# Reading a nanobody interface, edit by edit

The target is a DUF982 domain-containing protein from an unclassified Chelativorans, and the sequence used here may be just one domain of it.

Target sequence: MNEEQSVQSCFETPVRVAARPGKVREIASPQQAFDFLRTCPVQEGPIYESALEACFTATYDDTAVEDAWRGLKAFAKAHGFLA

The site is mostly helical. Target residues F34, Y48, E49, L52, E53, F56, T57 and Y60 lie in helices, with Q43 and D61 in loops, so the surface mixes hydrophobic side chains with acidic ones.

The binder is a nanobody (VHH), numbered sequentially along its chain rather than by an antibody scheme.

Starting design: QVQLVESGGGLVQAGGSLRLSCAASGRTISSYNIGWFRQAQGKEREFVATIYRNDGSTYYTNSVKGRFTISRDDATNTVYLQMNSLKPEDTAIYYCAASPGKRISLIYEVGPYMYWGQGTQVTVSS

In silico complex, binder last:
């Protein structure tokens, strides 16, 4: 029986981030990345906006997962959030 | 981030016409697929029309085909919904919404859309 389900592909390699001291998070999916970006202390600028839109798209479009992963990493690196 | 503001709503008699505007700021509106949605009092929000970012192709829900036309004006960063032959059942709050997705086959009539306007009321009287 077909039911409506949203199954998004996970990142092949999770991104570890620490936007707050001592609080390391492992971001393994586009949805988790989107949620991180929406609650992150930095929510401005073109790198942020590109990452946010890519992560949103990747929650329903598997072909955007690589872009989401790269965007999240670029954002996190630019702001010193990579763990 | 893109911000969307709807305008052009109002009271009109059945058979009349209105043109709604969805003005974008912050980002270029042609970078997004733009959809119009409506919500009548006590009902679920429903899809009306969309215009796709890539080729500008359009899609309409069946109840408005032939009466409504969606169009985009890049010079004013605005998407329009021309509504002709209005009926009382078209009465609703109309919302515009934007989606950054690039694949047409995955841009569904009800979503997912990332950015939403605050809405404009359209009332069609007998």
């Amino acid at each position: 029986m077909n039911e409506e389900q949203s199954v998004q592909s996970c990142f092949e390699t999770p991104v570890r981030v620490a936007a707050r001291p001592g609080k390391v998070r492992e971001i393994a999916s586009p949805q988790q990345a989107f949620d991180f970006l929406r609650t992150c202390p930095v929510q401005e600028g073109p790198i942020y906006e590109s990452a946010l839109e890519a992560c949103f798209t990747a929650t329903y479009d598997d072909t955007a997962v690589e872009d989401a992963w790269r965007g999240l990493k670029a954002f996190a690196k630019a702001h010193g959030f990579l763990a | 981030q893109v911000q969307l503001v709807e305008s052009g709503g109002g009271l009109v008699q059945a058979g009349g016409s209105l043109r709604l505007s969805c003005a974008a700021s912050g980002r270029t509106i042609s970078s997004y697929n733009i959809g119009w949605f409506r919500q009548a009092q006590g009902k679920e929000r429903e899809f009306v029309a969309t215009i796709y970012r890539n080729d500008g192709s359009t899609y309409y829900t069946n109840s408005v085909k032939g009466r409504f036309t969606i169009s985009r004006d890049d010079a004013t960063n605005t998407v329009y919904l021309q509504m002709n032959s209005l009926k009382p059942e078209d009465t609703a709050i109309y919302y515009c919404a934007a989606s950054p997705g690039k694949r047409i086959s995955l841009i569904y009539e009800v979503g997912p859309y990332m950015y939403w306007g605050q809405g404009t009321q359209v009332t069609v009287s007998s």

All structures and effects on binding are computed, not measured. Each trial edits the binder and compares the variant with the parent, the best design so far.

## Trial 1: Y32M/Y115W

Is the interaction with the target likely to be reinforced by Y32M/Y115W?

Result: No, it is likely to be greatly undermined. In the parent, Y32 in CDR1 and Y115 in CDR3 both lie against target E53 and hydrogen-bond to it. The variant cannot be placed reliably on the target. Losing the tyrosine hydroxyls is a plausible cause, though the two edits cannot be judged separately.

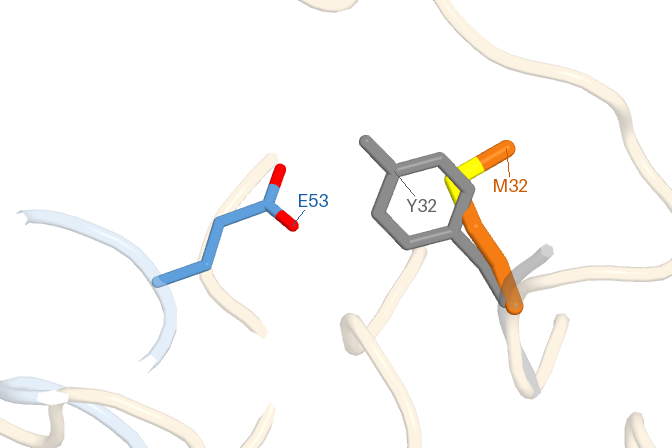
Y32M near target E53, with the variant overlaid on the parent's pose; old side chains are gray, new ones orange and target residues blue. Dashes in these pictures mark polar contacts in a single prediction; a bond that most other predictions lack is treated as absent in the text.

## Trial 2: P112V

How does P112V look for binding?

Result: Promising: predicted binding improves, and the variant becomes the parent. In CDR3, proline touches target F56 and Y60, while valine keeps only Y60. Binder R103 also loses contact with target T63, and binder L106 with target D61. These losses do not explain the gain; perhaps the loop settles better without proline's backbone constraint.

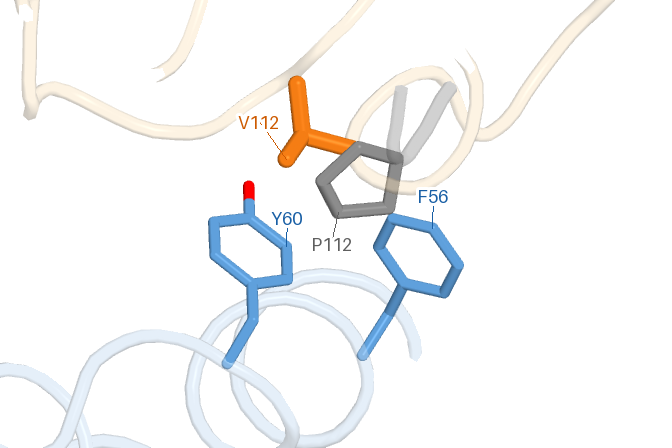
P112V with target F56 and Y60.

## Trial 3: G101N

Is G101N likely to strengthen binding?

Result: No, it probably weakens it. This CDR3 glycine only grazes target T57 and Y60. Asparagine rests against Y60, but binder Q1 stops packing against target E49. A side chain here may nudge the binder out of position, so a new contact need not be a net gain.

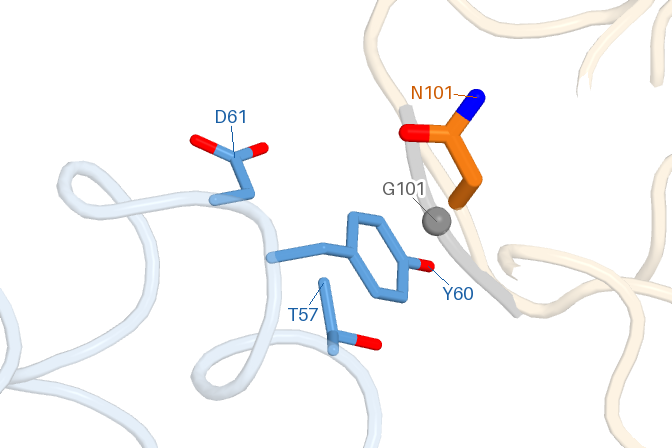
G101N with target T57, Y60 and D61.

## Trial 4: L106G/V112P

Statement: L106G/V112P would impair recognition of the target. True?

Result: True, predicted recognition is severely impaired. CDR3 residues L106 and V112 both lean on target Y60 in the parent, and the variant has no dependable pose. It amounts to the starting design plus L106G. Since that design does dock, the leucine appears to matter, probably by covering the aromatic ring.

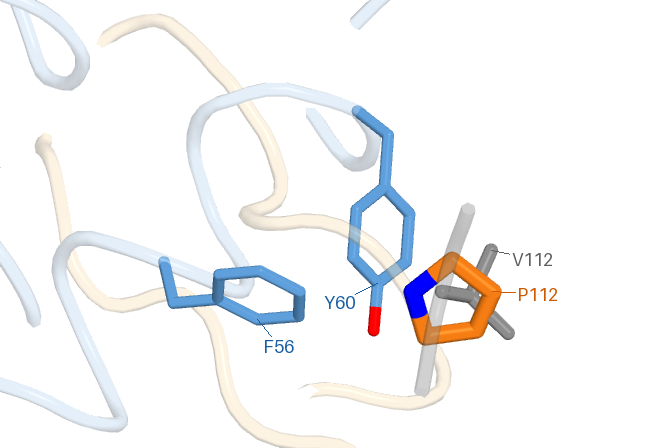
V112P near target F56 and Y60, overlaid on the parent's pose.

## Trial 5: M114L

Would you expect M114L to loosen this binder's hold on the target?

Result: No, it is expected to tighten it, and M114L is carried forward. The CDR3 methionine sits against target L52, E53 and F56. Leucine keeps these neighbors and also reaches target F34. Its branched, less flexible side chain seems to fit this largely hydrophobic patch more snugly.

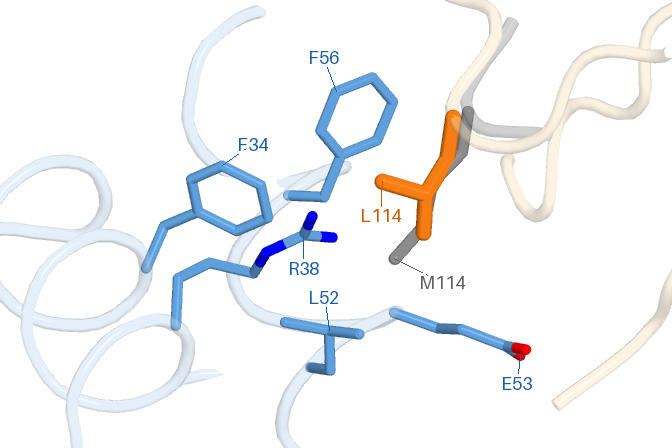
M114L with target F34, R38, L52, E53 and F56.

## Trial 6: E109L/L114A

Is binding to the target diminished in the E109L/L114A variant?

Result: Yes, predicted binding is sharply diminished. Binder E109, in CDR3, has no stable target contact, whereas L114 fills the patch around target F34, L52 and F56. No convincing complex emerges. Alanine is probably too short for the patch, but E109L may also contribute.

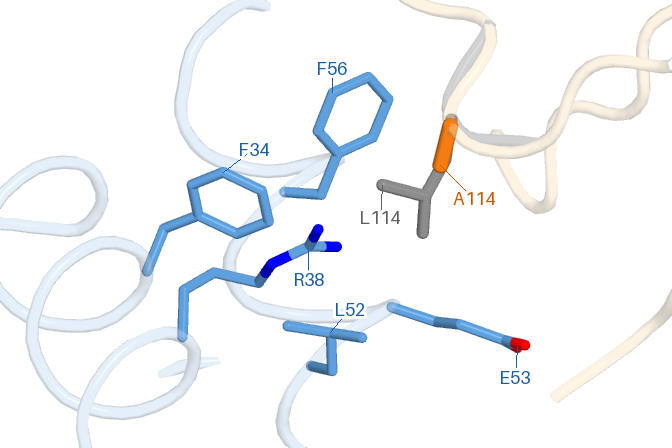
L114A near target F34, L52, E53 and F56, overlaid on the parent's pose.

## Trial 7: Y113M

Is the interaction with the target likely to be reinforced by Y113M?

Result: No, it is likely undermined. Tyrosine and methionine at this CDR3 position both merely brush target F56, but the neighboring binder L114 loses contact with target L52. The tyrosine may help indirectly, by holding the loop so that L114 sits well.

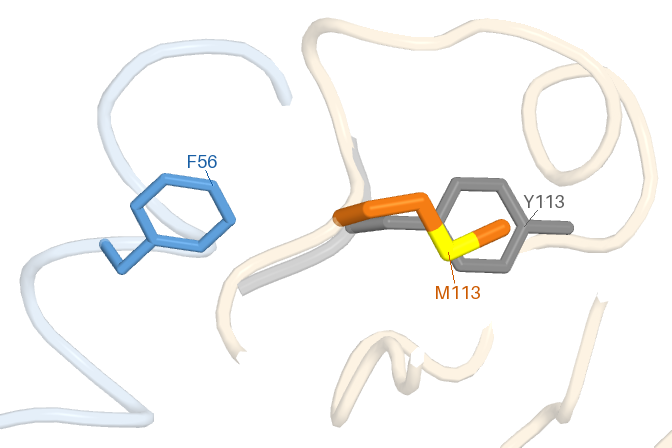
Y113M with target F56.

## Trial 8: S99K/P100Q

How does S99K/P100Q look for binding?

Result: Very poor; predicted binding deteriorates steeply. In the parent's CDR3, S99 skims target Y60 and P100 presses against target E53 and F56. The variant's placement is uncertain. Two longer, flexible side chains may crowd the interface or unsettle the loop, and neither edit can be singled out.

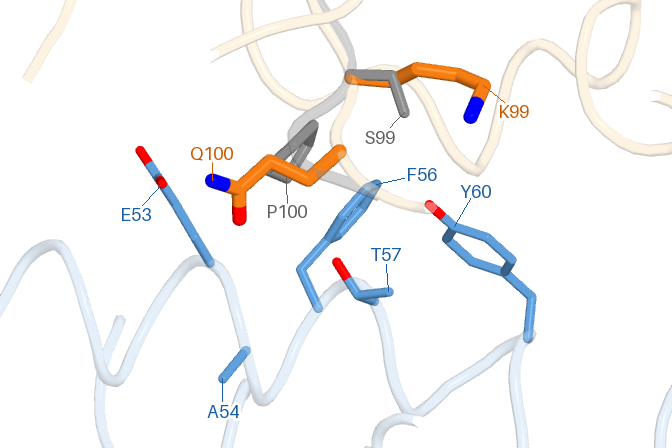
S99K/P100Q near target E53, F56, T57 and Y60, overlaid on the parent's pose.

## Trial 9: R103E/Y115L

Is R103E/Y115L likely to strengthen binding?

Result: No, it probably weakens it greatly. In the parent's CDR3, R103 lies against target D61, and Y115 hydrogen-bonds to target E53. The variant finds no trustworthy pose. Glutamate would bring a negative charge toward D61, and leucine has no hydroxyl to offer E53, so either edit could be responsible.

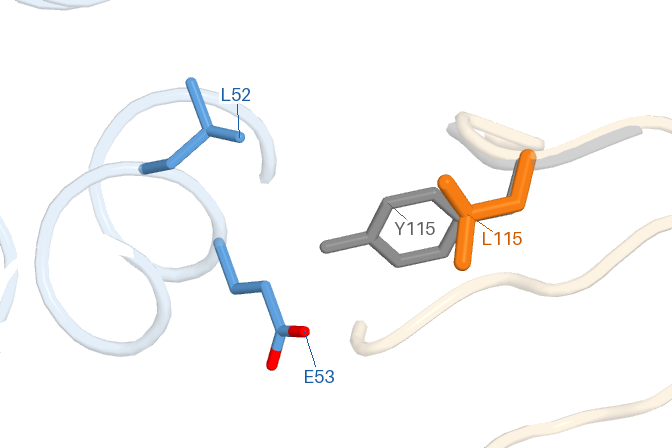
Y115L near target L52 and E53, overlaid on the parent's pose.

## Trial 10: Y32E

Statement: Y32E would impair recognition of the target. True?

Result: True, recognition is predicted to suffer badly. The CDR1 tyrosine provides both packing and a hydrogen bond to target E53. Glutamate instead puts a negative charge close to that acid. The large loss probably combines the missing tyrosine interactions with charge repulsion.

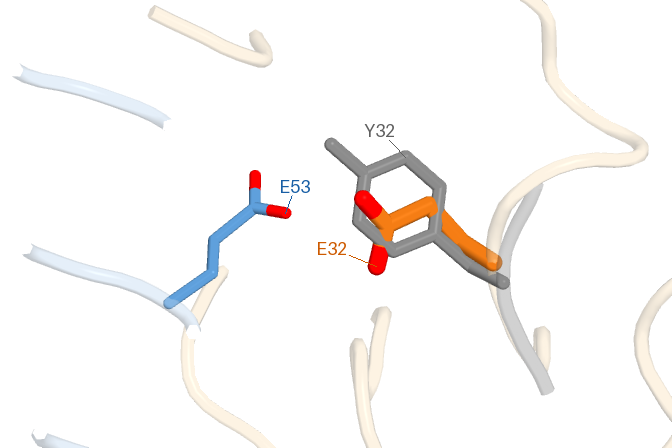
Y32E with target E53.

## Trial 11: R103A/L114I

Would you expect R103A/L114I to loosen this binder's hold on the target?

Result: Yes, the modelled hold loosens a great deal. Alanine hardly reaches target D61, where arginine makes firm contact. Isoleucine keeps target L52 and F56 but loses F34 and E53, and binder P100 comes away from F56. Isoleucine branches nearer the backbone than leucine and may fit less well, but its effect cannot be separated from the loss of arginine.

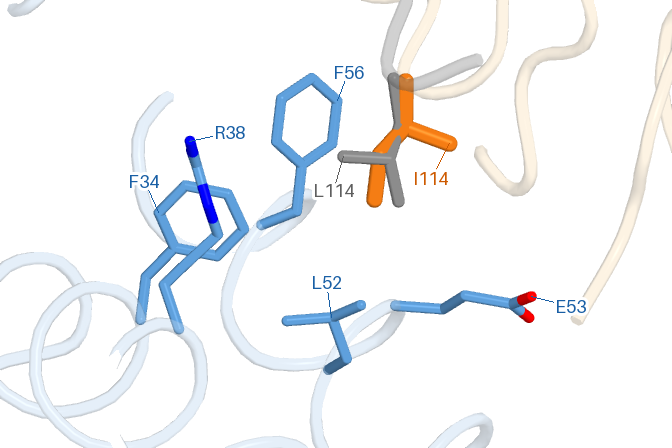
L114I with target F34, L52, E53 and F56.

## Trial 12: R103G/L114R

Is binding to the target diminished in the R103G/L114R variant?

Result: Yes, computed binding is greatly diminished, and the variant cannot be docked with confidence. Glycine removes the side chain that meets target D61. Arginine at 114 would put a long, charged group where leucine nestles among target F34, L52 and F56. Either change could disrupt the interface.

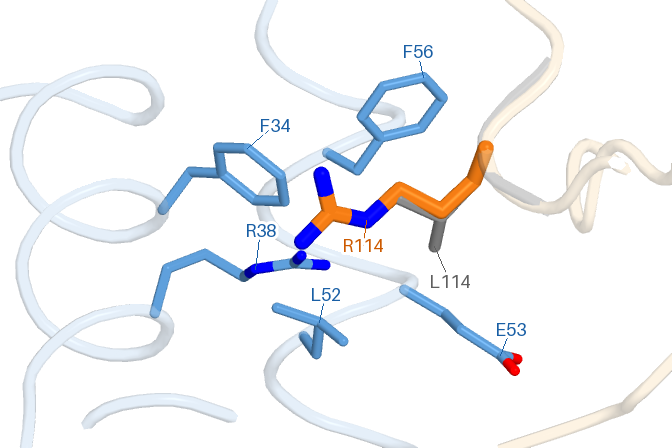
L114R near target F34, R38, L52, E53 and F56, overlaid on the parent's pose.

## Trial 13: P100E/E109I

Is the interaction with the target likely to be reinforced by P100E/E109I?

Result: No, it is likely to be severely undermined. In the parent, P100 meets target E53 and F56, while E109 has no lasting partner on the target. The variant yields no reliable pose. An acid in place of proline beside E53 is a natural suspect, although the trial does not isolate it.

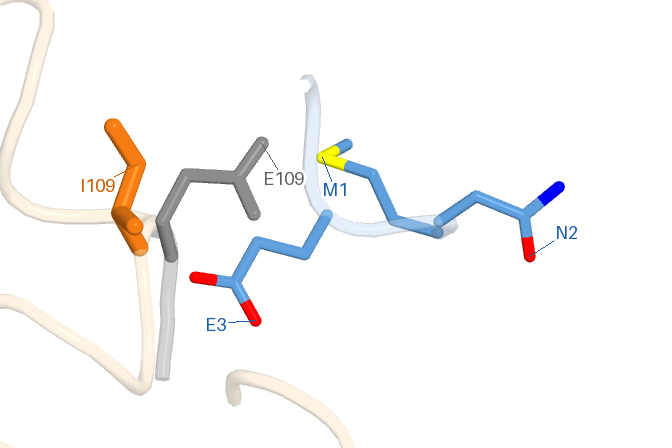
E109I near target M1, N2 and E3, overlaid on the parent's pose.

## Trial 14: E109Q

How does E109Q look for binding?

Result: Unremarkable, with predicted binding about unchanged, so the parent stays. Neither glutamate nor glutamine makes steady contact with the target. The charge at 109 seems dispensable, though this does not show that the hydrophobic replacements in trials 6 and 13 are harmless.

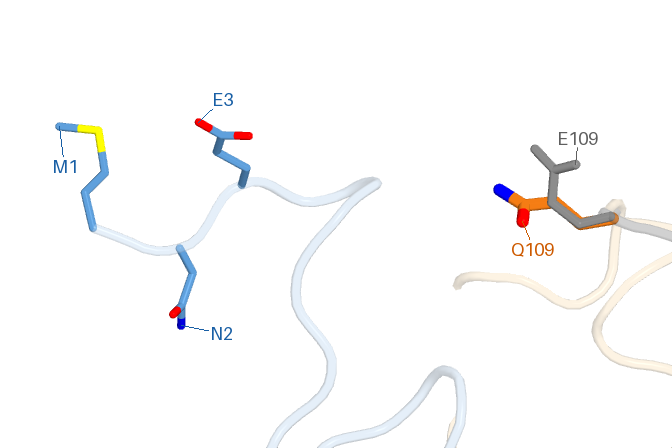
E109Q with target M1, N2 and E3.

## Trial 15: L114F

Is L114F likely to strengthen binding?

Result: No, it probably weakens it. The binder adopts a different pose, with phenylalanine against target S50, R70 and G71 instead of leucine's F34, L52, E53 and F56. The ring may be too bulky for the original patch, which suggests that shape matters as well as hydrophobicity.

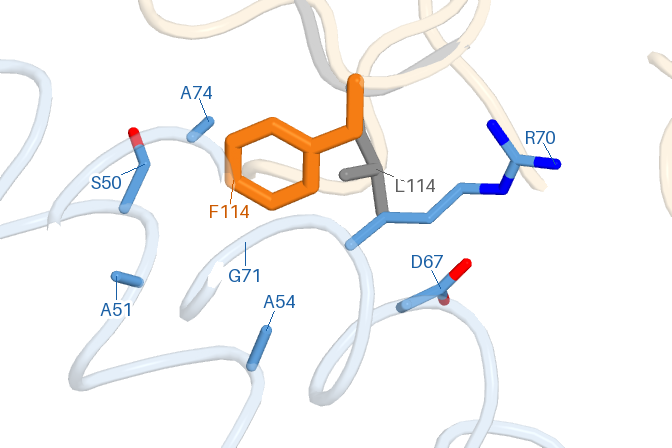
L114F with target S50, R70 and G71, with the parent overlaid on the new pose.

## Trial 16: P100K

Statement: P100K would impair recognition of the target. True?

Result: True, predicted recognition is impaired. Lysine still touches target E53 but gives up proline's contact with target F56. Binder V112 gains a backbone hydrogen bond to target Y60, while binder Q1 loses its packing against target E49. A positive charge near E53 apparently does not make up for proline's compact ring.

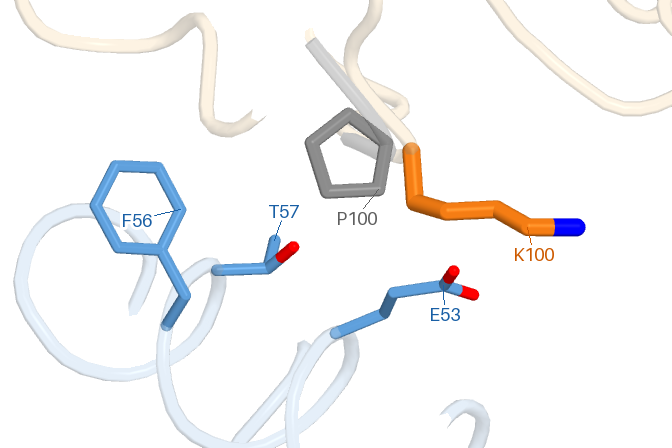
P100K with target E53, F56 and T57.

## Trial 17: L114E

Would you expect L114E to loosen this binder's hold on the target?

Result: Yes, it is expected to loosen it drastically, and no credible pose remains. Glutamate would bring a charge to the hydrophobic surface of target F34, L52 and F56, right beside the acidic E53. Lost packing and repulsion both plausibly contribute.

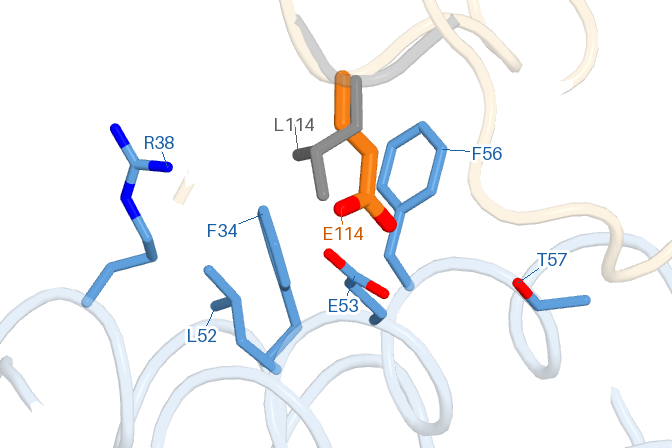
L114E near target F34, L52, E53 and F56, overlaid on the parent's pose.

## Trial 18: S105D/G111R

Is binding to the target diminished in the S105D/G111R variant?

Result: No; predicted binding is enhanced, and both CDR3 edits are kept. Position 105 has no stable target contact before or after. Glycine at 111 grazes target F56, and arginine lightly touches both F56 and Y60. Such faint contacts do not explain the gain, and neither edit can be credited alone.

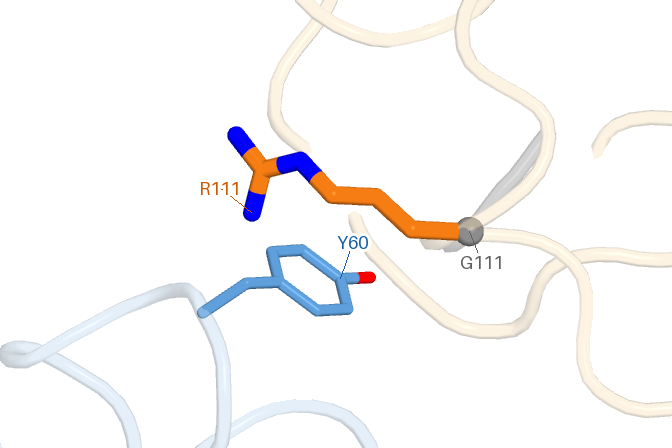
G111R with target Y60.

## The resulting design

The best design overall carries S105D/G111R/P112V/M114L, all in CDR3. It is predicted to bind far better than the starting design, and its modelled interface is confident.

Final design: QVQLVESGGGLVQAGGSLRLSCAASGRTISSYNIGWFRQAQGKEREFVATIYRNDGSTYYTNSVKGRFTISRDDATNTVYLQMNSLKPEDTAIYYCAASPGKRIDLIYEVRVYLYWGQGTQVTVSS

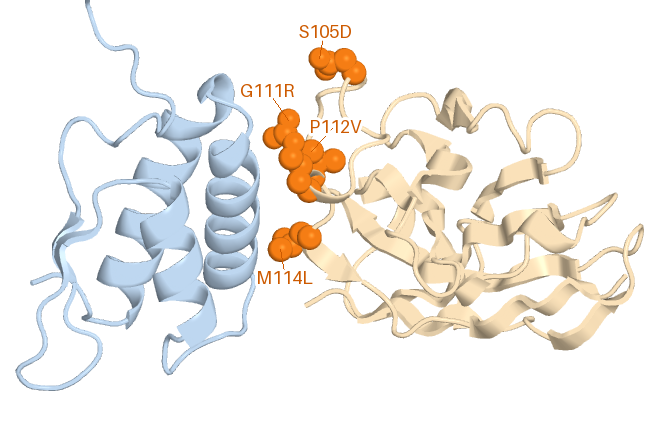
The final complex, with the target pale blue, the binder pale orange and side chains that differ from the start as orange spheres.

## What this target wants from a binder

The predictions favor hydrogen-bond donors and positive charges facing the target's acids. Binder Y32 and Y115 hydrogen-bond to target E53. Binder R27 forms salt bridges with target E49 and E53, and R103 forms one with target D61, while framework Q1 makes a backbone hydrogen bond to E49. R27 and Q1 are never edited, and Y115 and R103 are edited only in pairs, so their individual worth is less certain.

On the hydrophobic surface, the predictions favor well-fitted aliphatic side chains: leucine at 114 against target F34, L52 and F56, proline at 100 against target E53 and F56, and L106 and V112 against target Y60. They also favor keeping G101 and Y113, which make little contact but may support the loop, and including D105 and R111 together.

The changes to avoid, on these predictions, are acids near target E53, a charged or bulky aromatic residue at binder position 114, lysine in place of P100, and the removal of side chains that cover target Y60 or reach target D61.